The target is an anti-sigma factor antagonist from Desulfovibrionaceae.

Target sequence: MENLTIKRLGGALLLKYAGEITLEMTADLKRRLEAELGEGEGQVRAVVIDLSAVPFMDSSGIGFLVSCNTRMKSSGKAFYLYQLSPAVEKTLGLVQLLGFFSVLPDETALTGVCE

Starting nanobody, numbered sequentially along the chain: QVQLVESGGGLVQPGGSLRLSCAASGSGFGLFDHGWYRQAPGKQRELVAHINHAGSTYYADSVKGRFTISRDNAKNTVYLQMNSLKPEDTAVYYCNEGVGGYDDDGFFDDIFILSWGQGTQVTVSS

Backbone model:
């Protein structure tokens, strides 16, 4: 998946996806994230998803973000969004989920999550 | 704050038909998935039918071929057409609005339900 960047920085996984987040893409994103979290080698305490390059998200994409948040919290781990594109911000606002997610406000906050 | 209002329930004889309606208030109707659940006395609420934002539908085995979920985005309304009704269909029927719940395997694992209606009673009695 050439539009996806995954980096481990300290105790966090940083994901950046460039493109639409719809049903077809959520399957691959979920698989990649599960592979990174399911390994017994690194200890990941937080996941951060950079959404600045996402021009469109539908119900399946929103559900993927909710599922990620629920899974991380059920494992005692944190989940954050970072840099919402205008389209994503509008969509999350329309479904009244902006307050549901923890959104990192700037690079200083992002650095703090990475340790 | 979305409100969902069901209507169309009632008393019907076995073999009869009913059409339930669920009117949604608020914005973003086309961004949501919608579903109908039912709960008989003393039982858990169970999925009856689901329609995702793109129009794909899923049905419980007990209602396949008899019930049809549909939606009118212009009216912000979800419908459940119920044909060939049986006494075991007697329940309170609830509509909901949500997101997610599908993955690449097509399983219906995790719907995040944002809103429920108050329910409408359907009674099928001989």
């Amino acid at each position: 998946m050439e539009n996806l960047t995954i980096k481990r920085l300290g105790g966090a996984l940083l994901l950046k996806y460039a493109g639409e987040i719809t049903l077809e893409m959520t399957a691959d994103l979920k698989r990649r994230l599960e592979a990174e979290l399911g390994e017994g080698e690194g200890q990941v305490r937080a996941v951060v998803i950079d959404l600045s390059a996402v021009p469109f998200m539908d119900s399946s994409g929103i559900g993927f973000l909710v599922s990620c948040n629920t899974r991380m919290k059920s494992s005692g781990k944190a989940f954050y969004l970072y840099q919402l594109s205008p389209a994503v911000e509008k969509t999350l606002g329309l479904v009244q989920l902006l307050g549901f997610f923890s959104v990192l406000p700037d690079e200083t906050a992002l650095t703090g999550v990475c340790e | 704050q979305v409100q969902l209002v069901e209507s169309g329930g009632g008393l019907v004889q076995p073999g009869g038909s009913l059409r339930l309606s669920c009117a949604a208030s608020g914005s973003g109707f086309g961004l949501f998935d919608h579903g109908w659940y039912r709960q008989a006395p003393g039982k858990q609420r169970e999925l009856v039918a689901h329609i995702n934002h793109a129009g794909s539908t899923y049905y419980a085995d007990s209602v396949k071929g008899r019930f049809t979920i549909s939606r009118d985005n212009a009216k912000n309304t979800v419908y459940l057409q119920m044909n060939s009704l049986k006494p075991e269909d007697t329940a309170v029927y609830y509509c909901n609005e949500g997101v997610g719940g599908y993955d690449d395997d097509g399983f219906f694992d995790d719907i995040f339900i944002l809103s429920w209606g108050q329910g409408t009673q359907v009674t099928v009695s001989s």

All structures and changes in binding described here are computed predictions, and none has been checked by measurement.

The H53F plus L114P variant is a drop, predicted to bind the target far worse than the starting design, which remains the baseline. In the binder's CDR2, H53 hydrogen-bonds to target D58 and rests against D58 and S59, while L114 in CDR3 lies against target L97. Phenylalanine cannot make that hydrogen bond, and proline shortens a hydrophobic side chain and constrains the backbone. The variant has no reliable pose, and neither swap can be blamed individually.

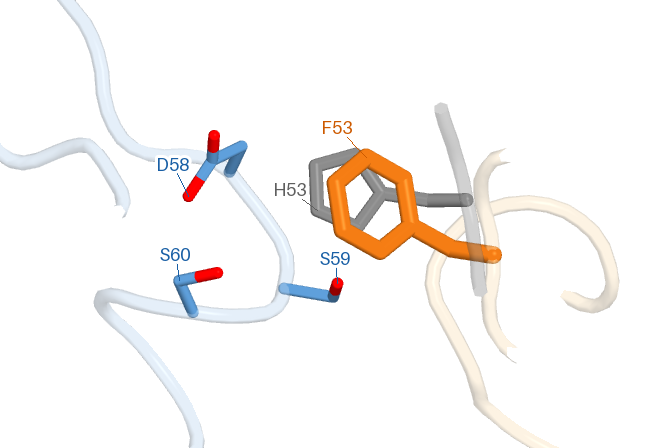
H53F beside target D58, S59 and S60, with the old side chain in gray, the new one in orange and target residues in blue. These views use one predicted model apiece and draw its polar contacts as dashes; the text follows the consensus of the predictions, so the two can differ.

D110Y, when placed in the baseline, shifts predicted binding sharply for the worse. The binder's D110, in CDR3, has no consistent contact with the target, yet with tyrosine there the complex cannot be modelled with confidence. The contacts do not explain this, though losing a charge and adding a bulky ring might alter the loop's shape.

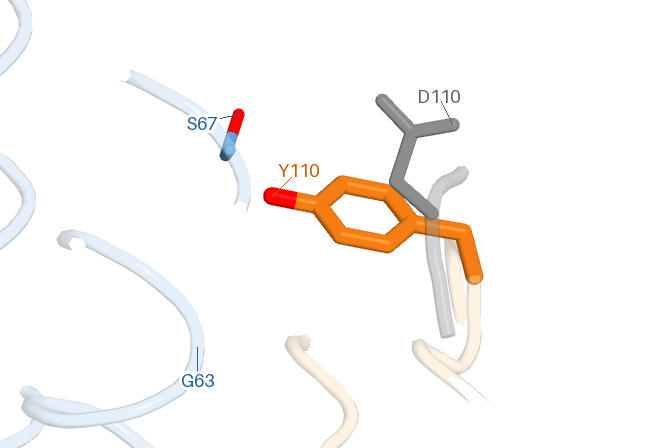
D110Y laid onto the earlier design's pose, with target G63 and S67.

Grafting F32Q onto the baseline improves its predicted grip on the target, and this variant becomes the new baseline. The CDR1 residue touches target V95 both as phenylalanine and as glutamine, so the contacts alone do not account for the gain. Possibly the site is partly exposed and suits a flexible side chain that can lean on valine while keeping a polar tip in water.

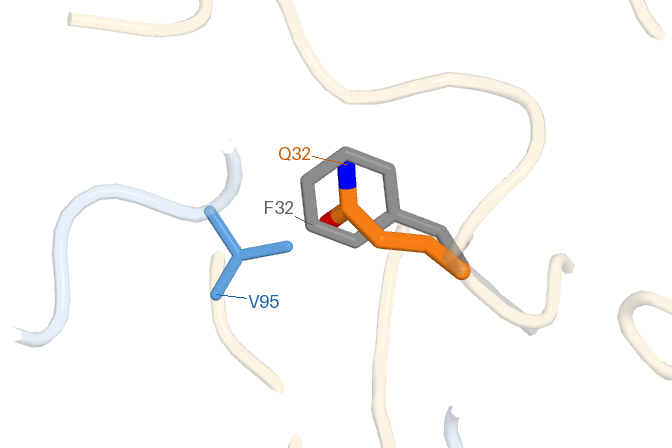
F32Q next to target V95.

L31A with F112D likely disfavors complex formation strongly, and the pair is discarded. In the baseline, L31 of CDR1 sits against target L94 and V95, and F112 of CDR3 against target V66 and F100. Alanine removes most of one hydrophobic side chain, and aspartate brings a charge to the other's nonpolar partners. No credible pose emerges, and either swap or both could be responsible.

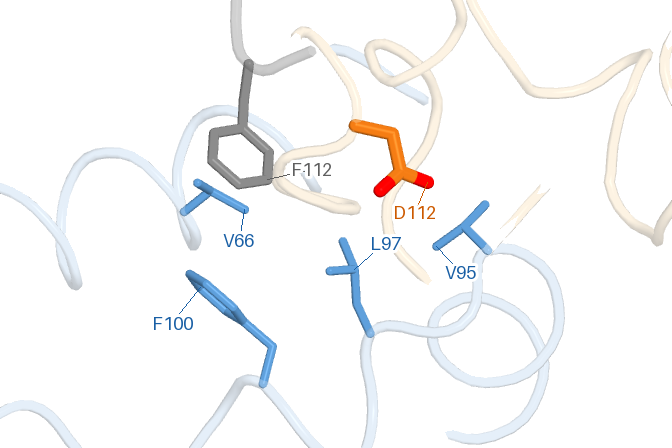
F112D laid onto the earlier design's pose, with target V66, V95, L97 and F100.

Carrying H53D and F112I, the binder is severely impaired in predicted binding relative to the baseline, and its placement on the target is uncertain. Aspartate replaces the histidine that hydrogen-bonds to target D58, which could set two negative charges against each other. Isoleucine stays hydrophobic but lacks the ring that meets target V66 and F100. The two effects cannot be separated, and neither swap is kept.

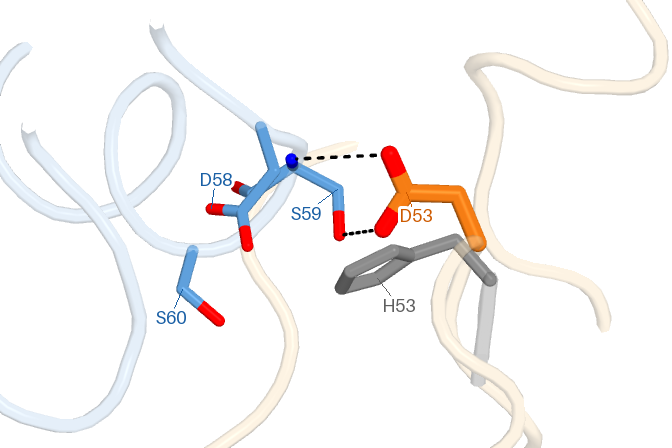
H53D beside target D58, S59 and S60.

The S27N variant is predicted to bind about as well as the baseline, which stays in place. The binder's S27, in CDR1, hydrogen-bonds to the backbone of target L94, whereas asparagine only grazes that residue. The bond seems to contribute little, perhaps because water can satisfy the same groups.

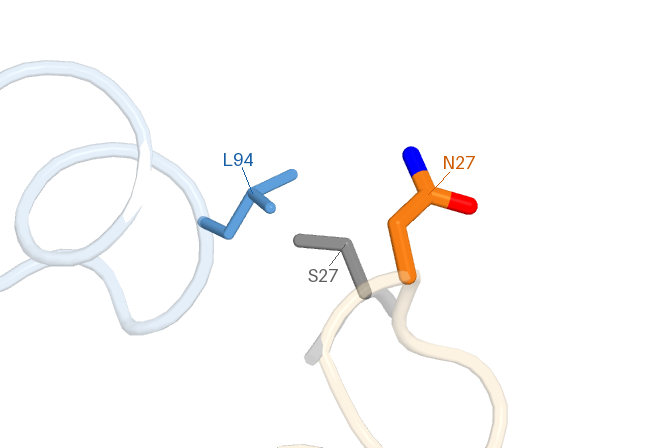
S27N near target L94.

The G101I plus D104Q variant is a keeper, predicted to bind better, and joins F32Q in the baseline. Neither CDR3 position holds a lasting contact beforehand. Now I101 lies against target G63 and S67, whose small size plausibly leaves room for a branched side chain. Q104 lies along target K30 and R31 and makes a backbone hydrogen bond to R31. Trading an acid for a neutral amide beside basic residues suggests that reach and fit may count for more here than charge pairing.

The pose also shifts. Binder G100 loses its backbone hydrogen bonds with target S59, and binder L31 gains one to that serine. Binder Y102 settles against target L23 and forms a backbone hydrogen bond to target K30. The gain belongs to the two swaps and this rearrangement together.

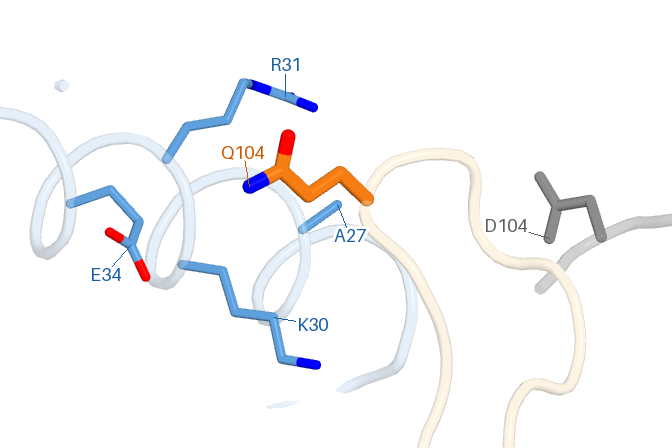
D104Q, with the old binder laid onto the new pose, near target A27, K30, R31 and E34.

L31G, when placed in the baseline, shifts predicted binding very unfavorably and is dropped. The binder's leucine supplies hydrophobic contact with target L94 and V95, as well as the backbone hydrogen bond to target S59. Glycine removes the side chain and may loosen CDR1, and no dependable pose is found. As a lone swap, it points directly to L31 as an anchor.

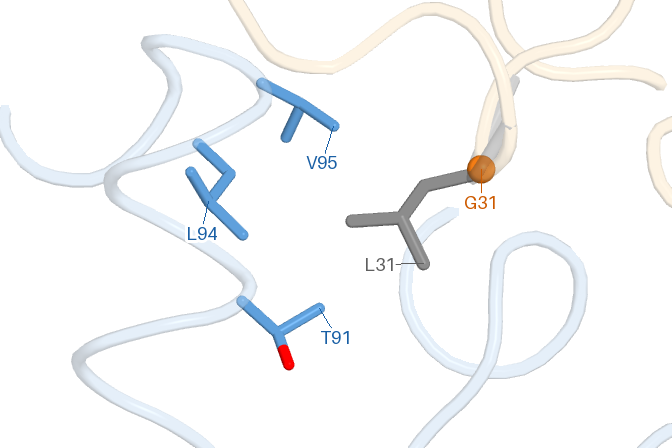
L31G laid onto the earlier design's pose, with target T91, L94 and V95.

Grafting L31G and F112Y onto the baseline greatly loosens its predicted grip, again leaving the pose unresolved. Besides the loss of the binder's leucine against target L94 and V95, tyrosine adds a hydroxyl to the ring that meets target V66 and F100. L31G alone already causes a large loss, so this discarded variant says little about tyrosine.

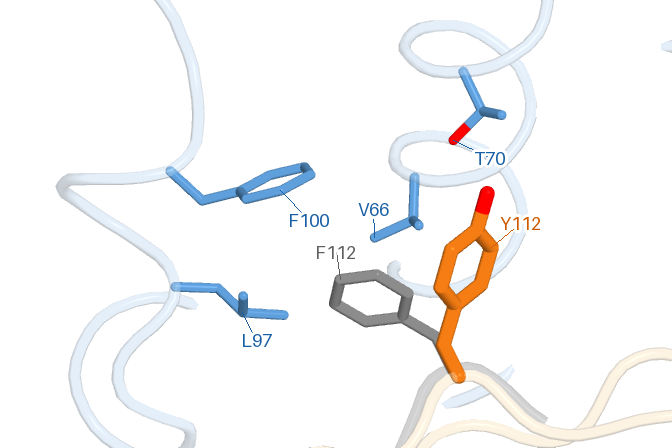
F112Y laid onto the earlier design's pose, with target V66, T70, L97 and F100.

Y102W likely disfavors complex formation, and the baseline keeps its tyrosine. Both rings at this CDR3 position contact target L23 and S60. With tryptophan, however, the backbone hydrogen bond to target K30 disappears, and neighboring binder residue I101 loses touch with target G63. The larger ring may nudge the loop out of place without finding new partners.

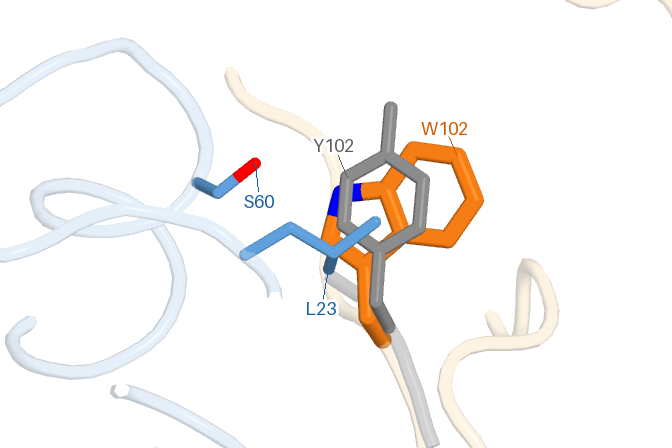
Y102W beside target L23 and S60.

Carrying S27G, the binder is essentially unchanged in predicted binding, so the baseline stands. Glycine gives up the serine's hydrogen bond to the backbone of target L94 and makes only slight contact there. Together with S27N, this suggests that the bond is dispensable.

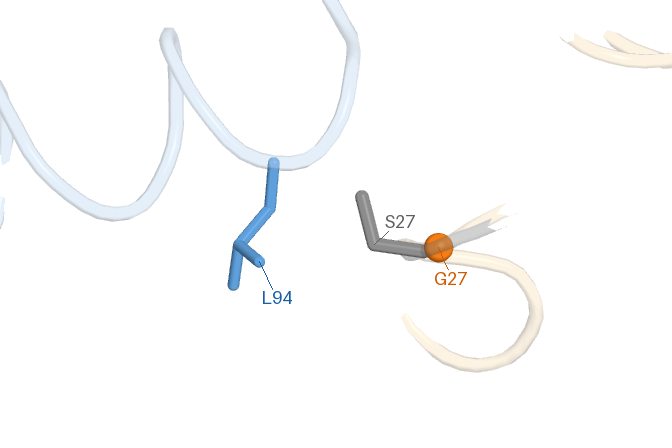
S27G near target L94.

The H53F variant is predicted to bind the target better and becomes the baseline. By this stage the binder's H53 touches target D58 and S59 without its original hydrogen bond, so there is no such bond to lose. Phenylalanine keeps both contacts and extends to target S60, probably by covering this shallow surface more fully. The result casts suspicion on L114P in the first variant, although that pair was tested in a different pose, with the histidine's bond intact.

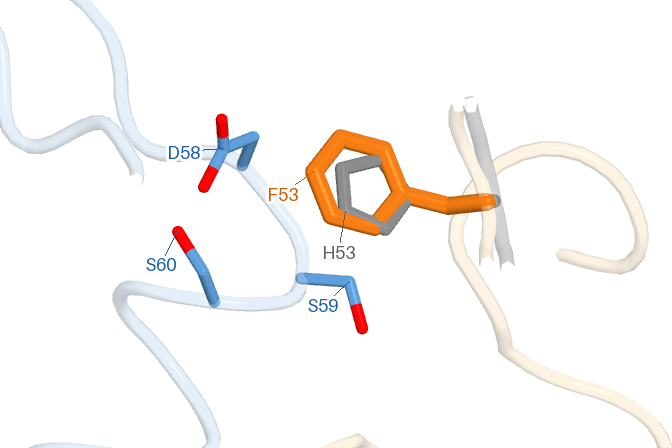
H53F against target D58, S59 and S60.

The L31G variant of this updated baseline is a drop, with far weaker predicted binding. The binder again loses the leucine that meets target L94 and V95, and no trustworthy pose results. The added contact from binder F53 does not appear to compensate.

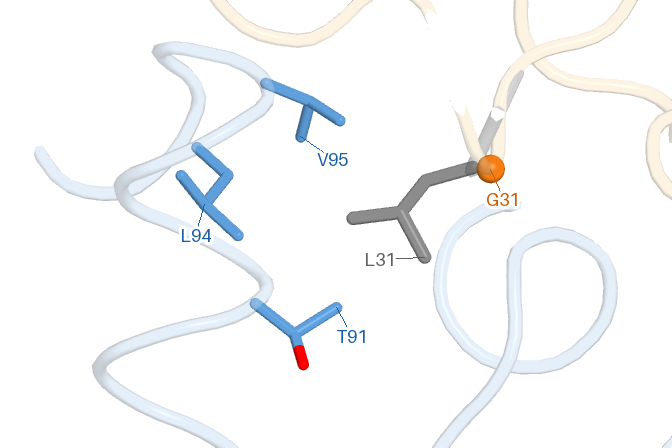
L31G laid onto the earlier design's pose, near target T91, L94 and V95.

G98I, when placed in the baseline, shifts predicted binding steeply downward and is not kept. The binder's G98, in CDR3, has no regular target contact, and isoleucine only brushes target S59. Contacts do not explain so large a loss. Glycine may permit a backbone shape or close fit within the binder that a branched side chain disrupts.

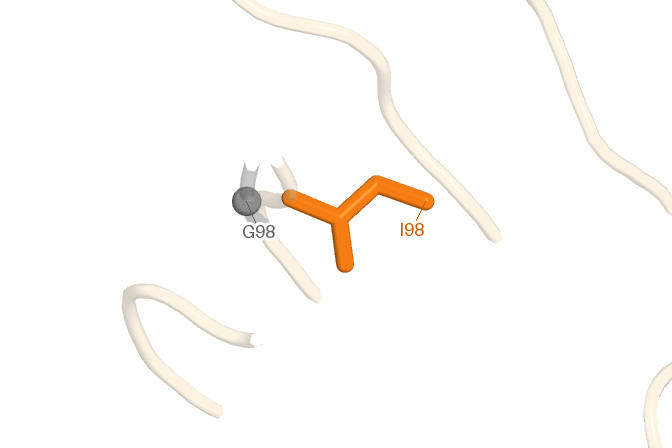
G98I, with no target residue close enough to be drawn.

Grafting L31G and F112Y onto the current baseline markedly loosens its predicted grip, and both are discarded. Without a convincing pose, neither binder position can be placed against its former partners, target L94 and V95 for L31 and target V66 and F100 for F112. L31G is sufficient for such a loss, so the effect of F112Y remains unknown.

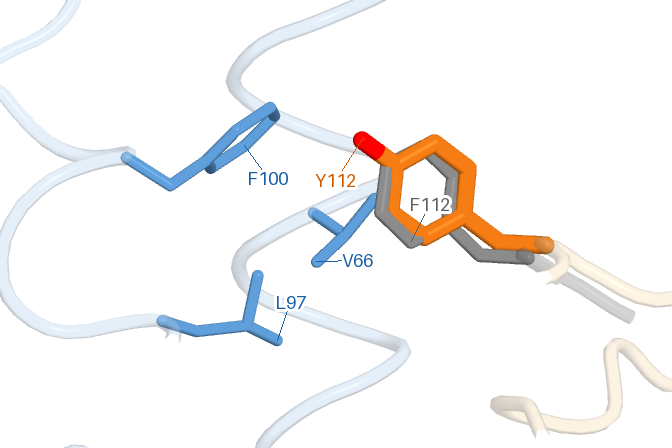
F112Y laid onto the earlier design's pose, near target V66, L97 and F100.

The best design overall carries F32Q, H53F, G101I and D104Q. It is predicted to bind far better than the starting nanobody, with moderate confidence in the modelled interface.

Final sequence: QVQLVESGGGLVQPGGSLRLSCAASGSGFGLQDHGWYRQAPGKQRELVAHINFAGSTYYADSVKGRFTISRDNAKNTVYLQMNSLKPEDTAVYYCNEGVGIYDQDGFFDDIFILSWGQGTQVTVSS

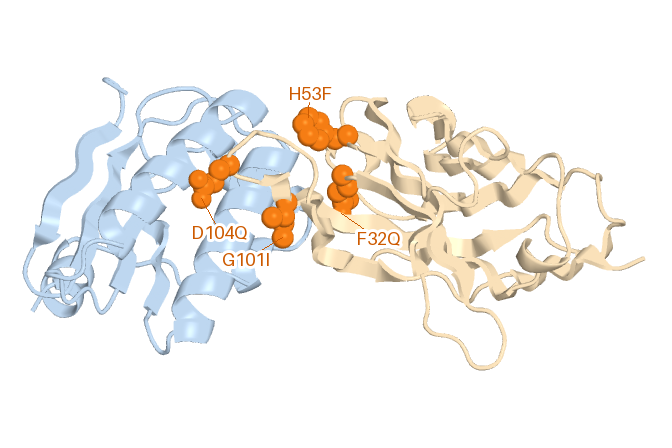
The whole final complex, with the target in pale blue, the binder in pale orange and the side chains that differ from the start as orange spheres.

The predictions favor a binder that covers the target's hydrophobic helical surface and reaches its polar rim. The best-supported anchor is leucine at binder position 31, against target L94 and V95. Binder F112 on target V66 and F100, and binder L114 on target L97, also look worth preserving, though neither is tested alone. Glutamine is favored over phenylalanine at binder position 32, beside target V95, and phenylalanine over histidine at 53, across target D58 to S60 in the shifted pose.

In CDR3, the predictions favor I101 against target G63 and Q104 along target K30 and R31 as a pair, with tyrosine rather than the larger tryptophan at 102, by target L23 and S60. Binder position 27 tolerates serine, asparagine or glycine. The swaps to avoid are those that strip the side chain from binder L31 or put bulky residues at binder G98 or D110, two positions that appear to matter despite lacking consistent target contacts.